The target, holo-ACP synthase from an unclassified Spiroplasma: MNITNSKKMAVGVDIVENKRVKLRDRFIKRILSNNELNIFLMLLTKKRKIEFLAGRWACKEAIYKVVSKNFEFANIDIGYDENGTPIVQTKGLEAISVSISHEKKYTIAIAIL

The starting design, a 90-residue minibinder: GEFYRLNDEFYRVADEFYRAVDENRSNEEIYDLVVEAARTLARMIDVANRTRGPEAPEIVRLVYEAAYKLVAMMDLAKRVIRENRRRAAQ

Folding the sequences together gives this model.
């Protein structure tokens, strides 16, 4: 364990298998912020809902690997910039860059600080 | 050591990804290579987080280079897959 302030630049990667994502209310509320839940509820199809939830889950797992303390995923708010690119809007975490991609089987997220 | 072998593996997978794109392989094959690269990078990060000593700064730099490469691969895969689907719909 390193207790000095000698901090490496932090990168986190997470991969979610989409079929493992279930649309259970308790799980959704544990992962999504209030803003993200509003977006999620407006999505028209189950496929889009699963993709969104998988993306946010993978992204928050990647962020968790970057941040040195515990947090609840629902307290992390990931929005979009003017180009539609995901950005971390949570105060104190804005410097973390994230990227998310989706395909039929897998969702990949990377967080770079 | 183990880190440099993983770094070599990451770039070998990246090279195969670009060949798969150039050869217009299936969307599944193209994306599976991005997934493989992502898994390799995850292992590189794990090794880098456990590394102390004079090699640590170089290893951290190499992780960031691979991370930005993975982001570029993810972006290209998204564009290629979207275009392939658009052409199939015509």
């Amino acid at each position: 364990m390193n207790i000095t302030n000698s901090k490496k630049m932090a990168v986190g990667v997470d991969i979610v298998e989409n079929k493992r994502v279930k649309l259970r209310d308790r799980f959704i509320k544990r992962i999504l912020s209030n803003n993200e839940l509003n977006i999620f509820l407006m999505l028209l199809t189950k496929k889009r809902k699963i993709e969104f939830l998988a993306g946010r889950w993978a992204c928050k797992e990647a962020i968790y690997k970057v941040v040195s303390k515990n947090f609840e995923f629902a307290n992390i708010d990931i929005g979009y910039d003017e180009n539609g690119t995901p950005i971390v809007q949570t105060k104190g975490l804005e410097a973390i860059s994230v990227s998310i991609s989706h395909e039929k089987k897998y969702t990949i997220a990377i967080a770079i600080l | 050591g183990e880190f440099y072998r993983l770094n070599d593996e990451f770039y070998r997978v990246a090279d195969e990804f670009y060949r798969a794109v150039d050869e217009n392989r299936s969307n599944e094959e193209i994306y599976d290579l991005v997934v493989e690269a992502a898994r390799t990078l995850a292992r590189m990060i794990d090794v880098a987080n456990r590394t102390r000593g004079p090699e640590a700064p170089e290893i951290v730099r190499l992780v960031y280079e691979a991370a930005y490469k993975l982001v570029a691969m993810m972006d290209l895969a998204k564009r290629v897959i979207r275009e392939n689907r658009r052409r199939a719909a015509q």

The site lay mainly on the target's strands, where Val11, Val13, Ile15, Ile108, Ile110 and Ile112 formed a hydrophobic surface. It was bordered by the target's Met9 at one end and by Ser101, Glu103, Lys105 and Tyr106 at the other. The binder covered it with its second and third helices. All structures and changes in binding described here were computed, and none was measured.

## Variant 1: V35W, R50H, Y64Q

Predicted affinity after V35W, R50H and Y64Q stood far below that of the starting design. Binder Tyr64, on helix 3, had lain against target Met9, Ala10, Val11 and Ile112 and hydrogen-bonded to the Ala10 backbone, whereas glutamine only grazed Ala10 and Val11. On helix 2, Trp35 lost valine's contact with target Ile108, and position 50 had no lasting partner either way. The missing aromatic ring was a plausible cause, though it was not isolated.

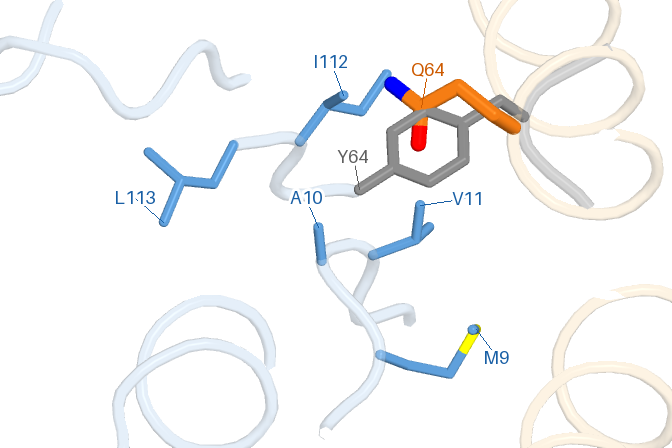
Y64Q beside target Met9, Ala10, Val11 and Ile112, with the old side chain gray, the new one orange and target residues blue. Only one of the repeated predictions is pictured each time, with dashes for its possible hydrogen bonds; the discussion ignores those that don't recur across predictions.

## Variant 2: A67Y, V71W

For A67Y and V71W, the model expected binding to fall. These helix 3 positions had touched target Val11 and Ile110, respectively. Tyr67 now also reached target residues 110 to 112, bonding to the Ile112 backbone, and Trp71 extended over target residues 97 to 99. The added contacts did not explain the decline.

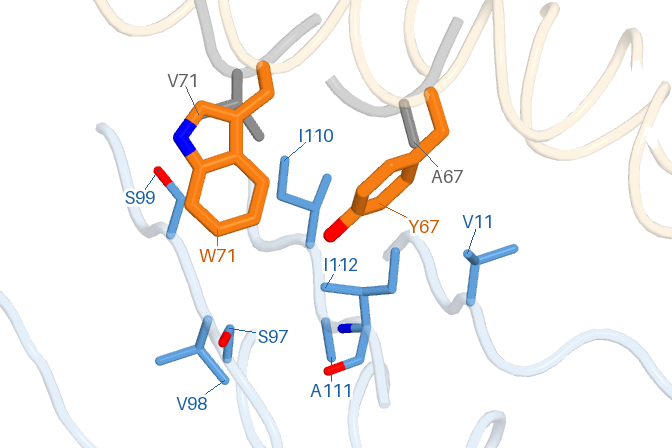
A67Y and V71W with target Val11, Ser97 to Ser99, and Ile110 to Ile112.

## Variant 3: I30V, P57A

With I30V and P57A, the modelled association seemed to hold. Neither binder position, on helices 2 and 3 respectively, made lasting contact with the target before or after. The starting design was retained.

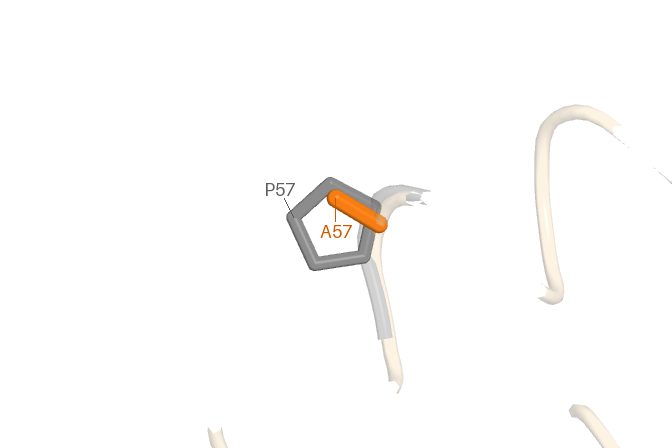
P57A, with no target residue near enough to be drawn.

## Variant 4: Y31K, R39M, N49E

Together, Y31K, R39M and N49E were predicted to hurt binding severely. Binder Tyr31, on helix 2, had nestled among target His102, Glu103, Tyr106 and Ile108, with hydrogen bonds to Ser101 and Tyr106. Lysine kept only Glu103, the binder shifted, and its Glu28 lost a salt bridge to target Lys105. Met39 still touched target Ile15, and Glu49 gained a bond to the target's Met9 backbone, but any benefit was outweighed.

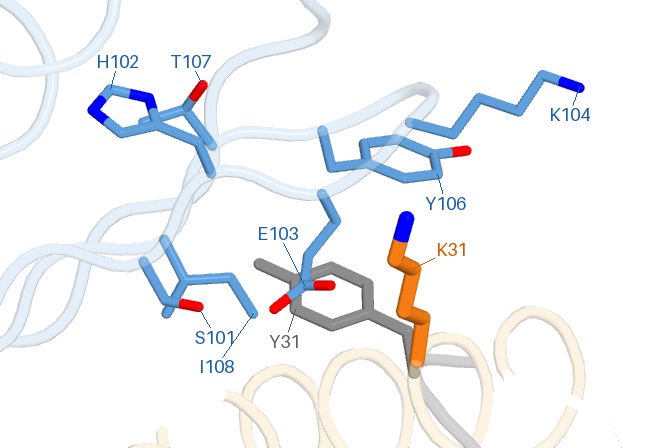
Y31K with target Ser101, His102, Glu103, Tyr106 and Ile108.

## Variant 5: R39K, V71S

The computed change in binding for R39K and V71S was a large decrease. Lys39 preserved arginine's contact with target Ile15, while Ser71 exchanged valine's packing against target Ile110 for a hydrogen bond to Ser99. A small polar group was probably poor compensation for hydrophobic cover, although the lysine could also have contributed.

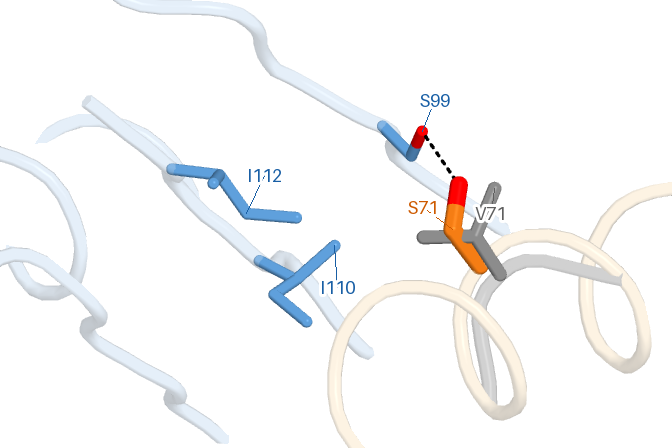
V71S with target Ser99, Ile110 and Ile112.

## Variant 6: N49F, M74L

N49F and M74L brought a large predicted loss in complex formation. Binder Met74, on helix 3, had spanned target Ser99, Ile100, Ser101, Ile108 and Ile110, of which leucine reached only Ile108. Phe49, like the asparagine before it, merely brushed the target. This suggested that branched leucine, though hydrophobic, lacked methionine's flexible reach.

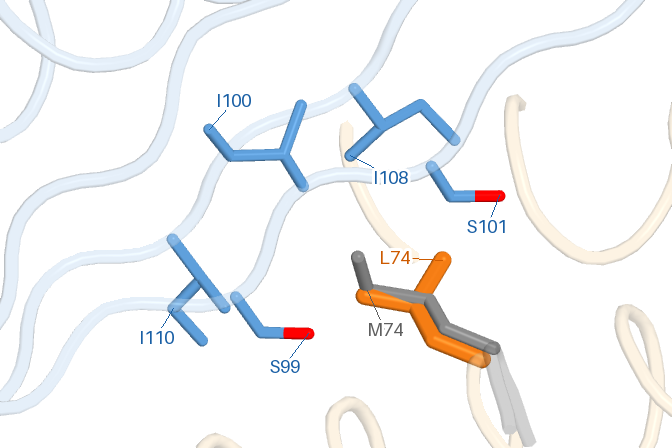
M74L with target Ser99 to Ser101, Ile108 and Ile110.

## Variant 7: Y31L, A67S, L70Q

After Y31L, A67S and L70Q, predicted affinity fell far below that of the starting design. The binder could not be placed reliably, so its new contacts were unknown. It had lost the Tyr31 ring and gained polar groups where Ala67 had met target Val11 and Leu70 had skimmed Ile110. Any of these could have mattered.

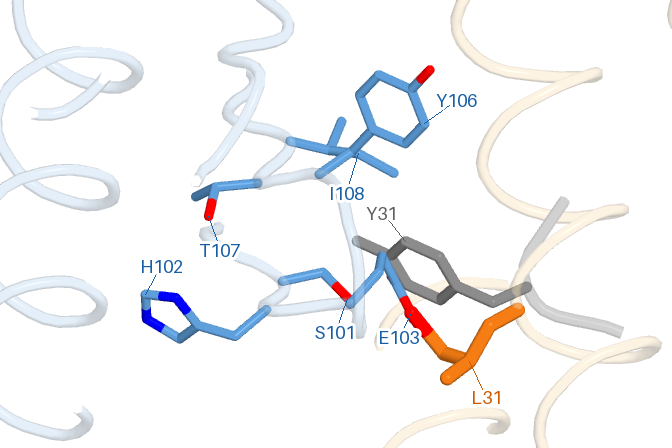
Y31L with target Ser101 to Glu103 and Tyr106 to Ile108.

## Variant 8: V34Y, Y64K, M74Q

For V34Y, Y64K and M74Q, the model expected binding to drop steeply, and it found no dependable arrangement of the complex. The binder's broadly packed Tyr64 and Met74 had given way to charged and polar side chains, and a bulky ring had replaced Val34 beside target Ile108. Lost hydrophobic packing and crowding were both possible causes.

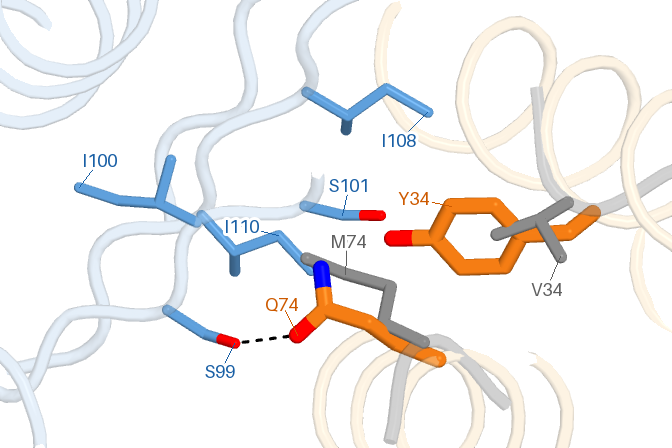
M74Q and V34Y with target Ser99 to Ser101, Ile108 and Ile110.

## Variant 9: Y64W, A67M

With Y64W and A67M, the modelled association deteriorated greatly, and the binder's placement was again uncertain. Both original residues had rested on target Val11, so enlarging them together may have overfilled the space above it.

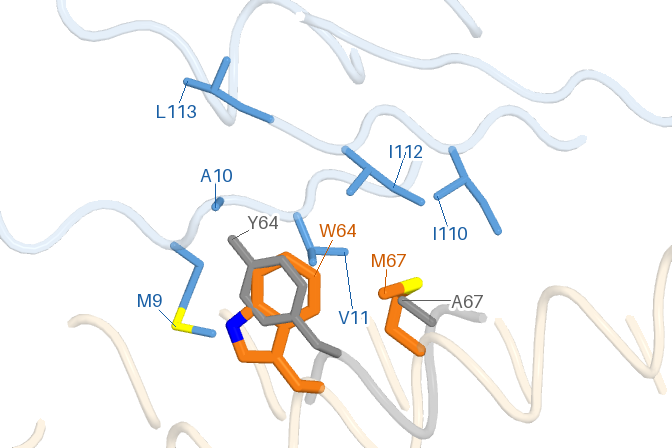
Y64W and A67M with target Met9 to Val11, Ile110 and Ile112.

## Variant 10: Y31D, N49I, Y64R

Y31D, N49I and Y64R were predicted to harm binding badly. Asp31 bonded to the target's Lys104 backbone but put a negative charge beside Glu103. Arg64 traded tyrosine's packing for a bond to the target's Leu113 backbone, and Ile49 scarcely reached Met9. Charge repulsion and the loss of both rings offered likely explanations. The starting design remained the best design so far.

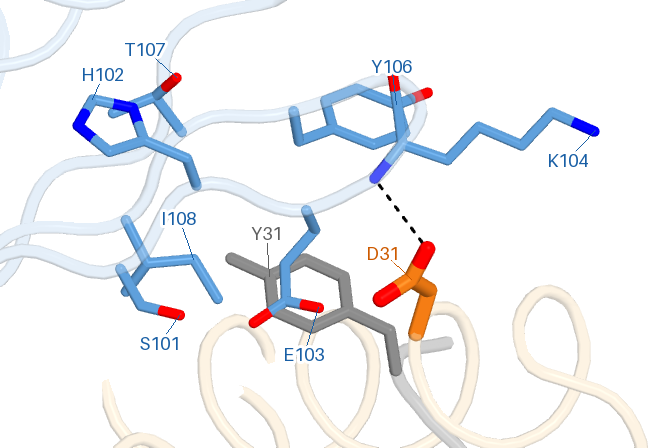
Y31D with target Ser101, Glu103, Lys104 and Tyr106.

## Variant 11: N49E, R52H, V60A

The computed change in binding for N49E, R52H and V60A was an increase. Binder Asn49 had only grazed target Lys8, whereas glutamate lay against Met9 and hydrogen-bonded to its backbone. His52, in a binder loop, came lightly against target Asn5 and Ser6, and Ala60 kept valine's contact with Met9. The longer Glu49 may have secured this edge of the site, although it had not rescued variant 4. All three substitutions were carried forward.

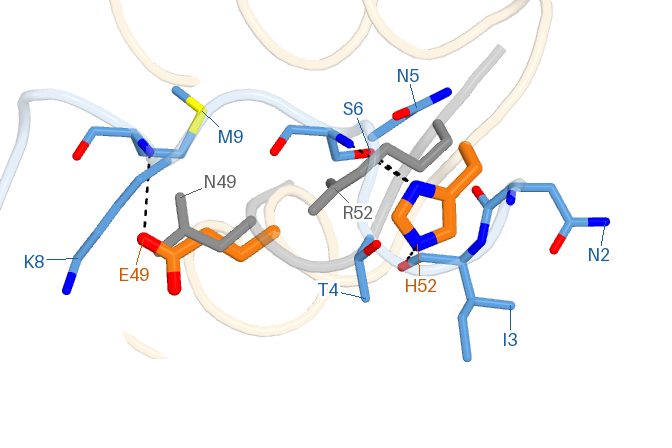
N49E and R52H with target Asn5, Ser6, Lys8 and Met9.

## Variant 12: Y31G, V34A

Y31G and V34A brought a predicted gain in complex formation over the best design so far. Gly31 gave up tyrosine's hydrogen bonds and nearly all its packing, and Ala34 retained little of valine's contact with target Ile108. Elsewhere, binder Glu28, Val35 and Arg39 gained contacts with target Lys104, Glu103 and Tyr106, respectively, while binder Ile81 and Arg85 parted from Glu103. These exchanges did not clearly explain the gain. Both substitutions were kept.

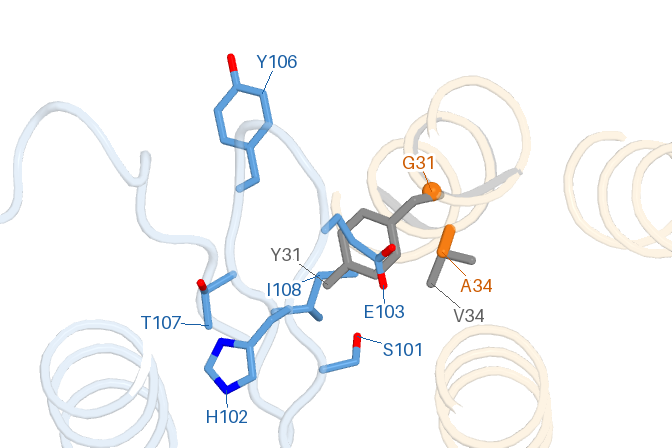
Y31G and V34A with target Ser101, Glu103, Tyr106 and Ile108.

## Variant 13: G31N, M74V

Predicted affinity after G31N and M74V stood far below that of the best design so far. Asn31 packed against target Glu103 and bonded to the Tyr106 backbone. Val74 still touched target Ser99 to Ser101 but no longer reached Ile108 or Ile110. As with leucine, a shorter, branched residue seemed unable to bridge the strands, though neither was tested alone.

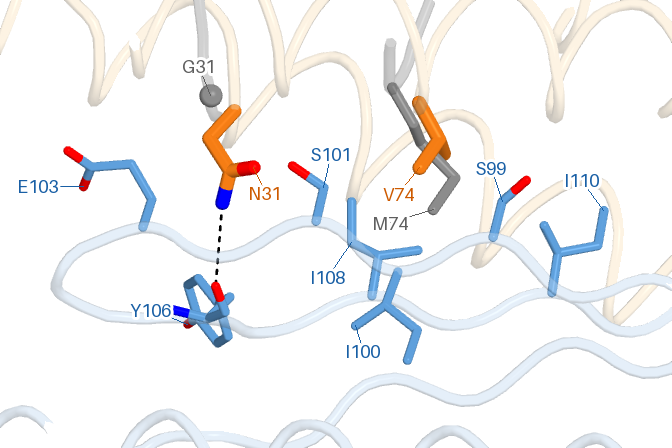
M74V and G31N with target Ser99 to Ser101, Glu103, Tyr106, Ile108 and Ile110.

## Variant 14: A48L, A60L, Y64T

For A48L, A60L and Y64T, the model expected binding to fall sharply. Leu48 stayed on target Met9, but Leu60 lost that contact and only brushed Ala10. Thr64 hardly reached target Val11, forfeiting tyrosine's packing and backbone bond. The result again pointed to a need for Tyr64, possibly compounded by crowding around Met9.

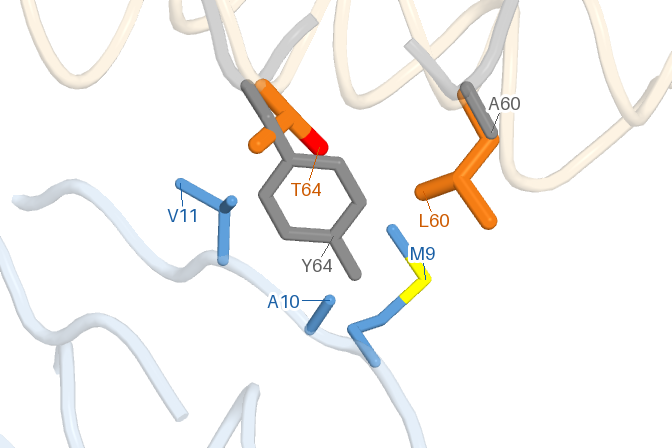
Y64T and A60L with target Met9, Ala10 and Val11.

## Variant 15: G31F, A42Q

G31F and A42Q were predicted to help binding. Where glycine had only skimmed target Glu103, Phe31 lay against Ser101, His102, Glu103, Tyr106 and Ile108. Farther along helix 2, Ala42 had lacked a steady partner, but glutamine reached target Val13 and hydrogen-bonded to its backbone. Restored aromatic packing, the new bond or both could have accounted for the gain, and the pair was carried forward.

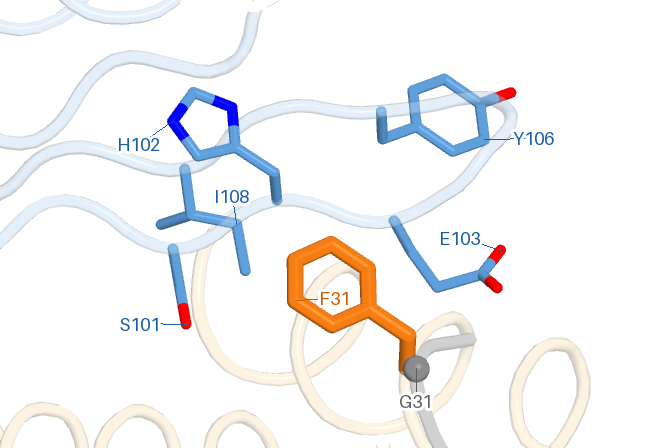
G31F with target Ser101, His102, Glu103, Tyr106 and Ile108.

## Variant 16: N27Q, F31Y

With N27Q and F31Y, the modelled association seemed about level with that of the best design so far. Gln27, on helix 2, replaced asparagine's packing against target Glu103 with a hydrogen bond. Tyr31 kept the ring's contacts and added bonds to target Ser101 and the Ile108 backbone. These bonds may only have repaid the cost of removing water from the polar groups. Neither substitution was kept.

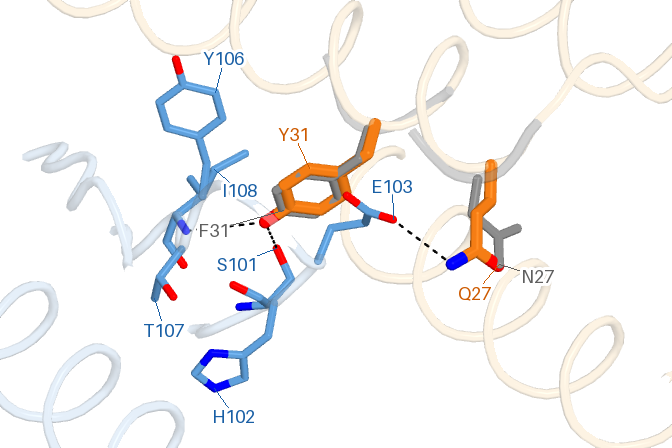
F31Y and N27Q with target Ser101, Glu103, Tyr106 and Ile108.

## The final design and the target's preferences

Variant 15 was the best overall, with predicted binding far above that of the starting design and a confidently modelled interface. It carried Y31F, V34A, A42Q, N49E, R52H and V60A.

Its sequence: GEFYRLNDEFYRVADEFYRAVDENRSNEEIFDLAVEAARTLQRMIDVAERTHGPEAPEIARLVYEAAYKLVAMMDLAKRVIRENRRRAAQ

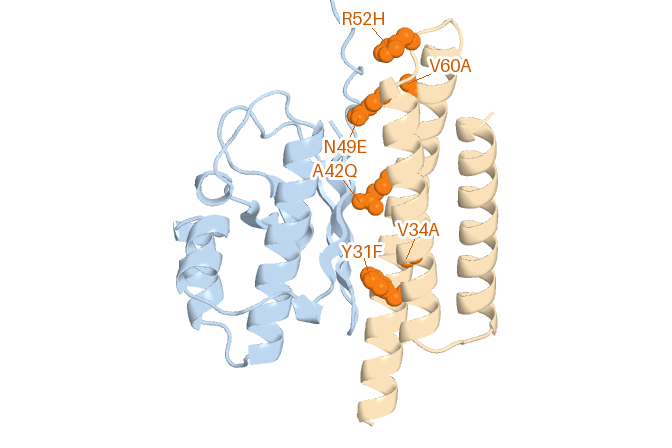
The final complex, with the target pale blue, the binder pale orange and side chains that differ from the start as orange spheres.

The predictions favored a hydrophobic binder face over the target's strands, with Tyr64 on target Met9 to Val11, flexible Met74 spanning from Ser99 to Ile110, and compact, nonpolar residues at 67 and 71. Binder position 31 accepted phenylalanine or tyrosine, yet a ring was not essential, since glycine did well alongside Ala34. Long polar side chains that reached the target's backbone, Gln42 at Val13 and Glu49 at Met9, accompanied predicted gains.

The predictions disfavored variants that replaced Tyr64 or Met74, put a charge or leucine at 31, or made 67 and 71 bulky or polar. Because substitutions always came in groups, these preferences remained inferences. Overall, the model favored preserving the fit of the hydrophobic face, and extra contacts or hydrogen bonds did not reliably improve on it.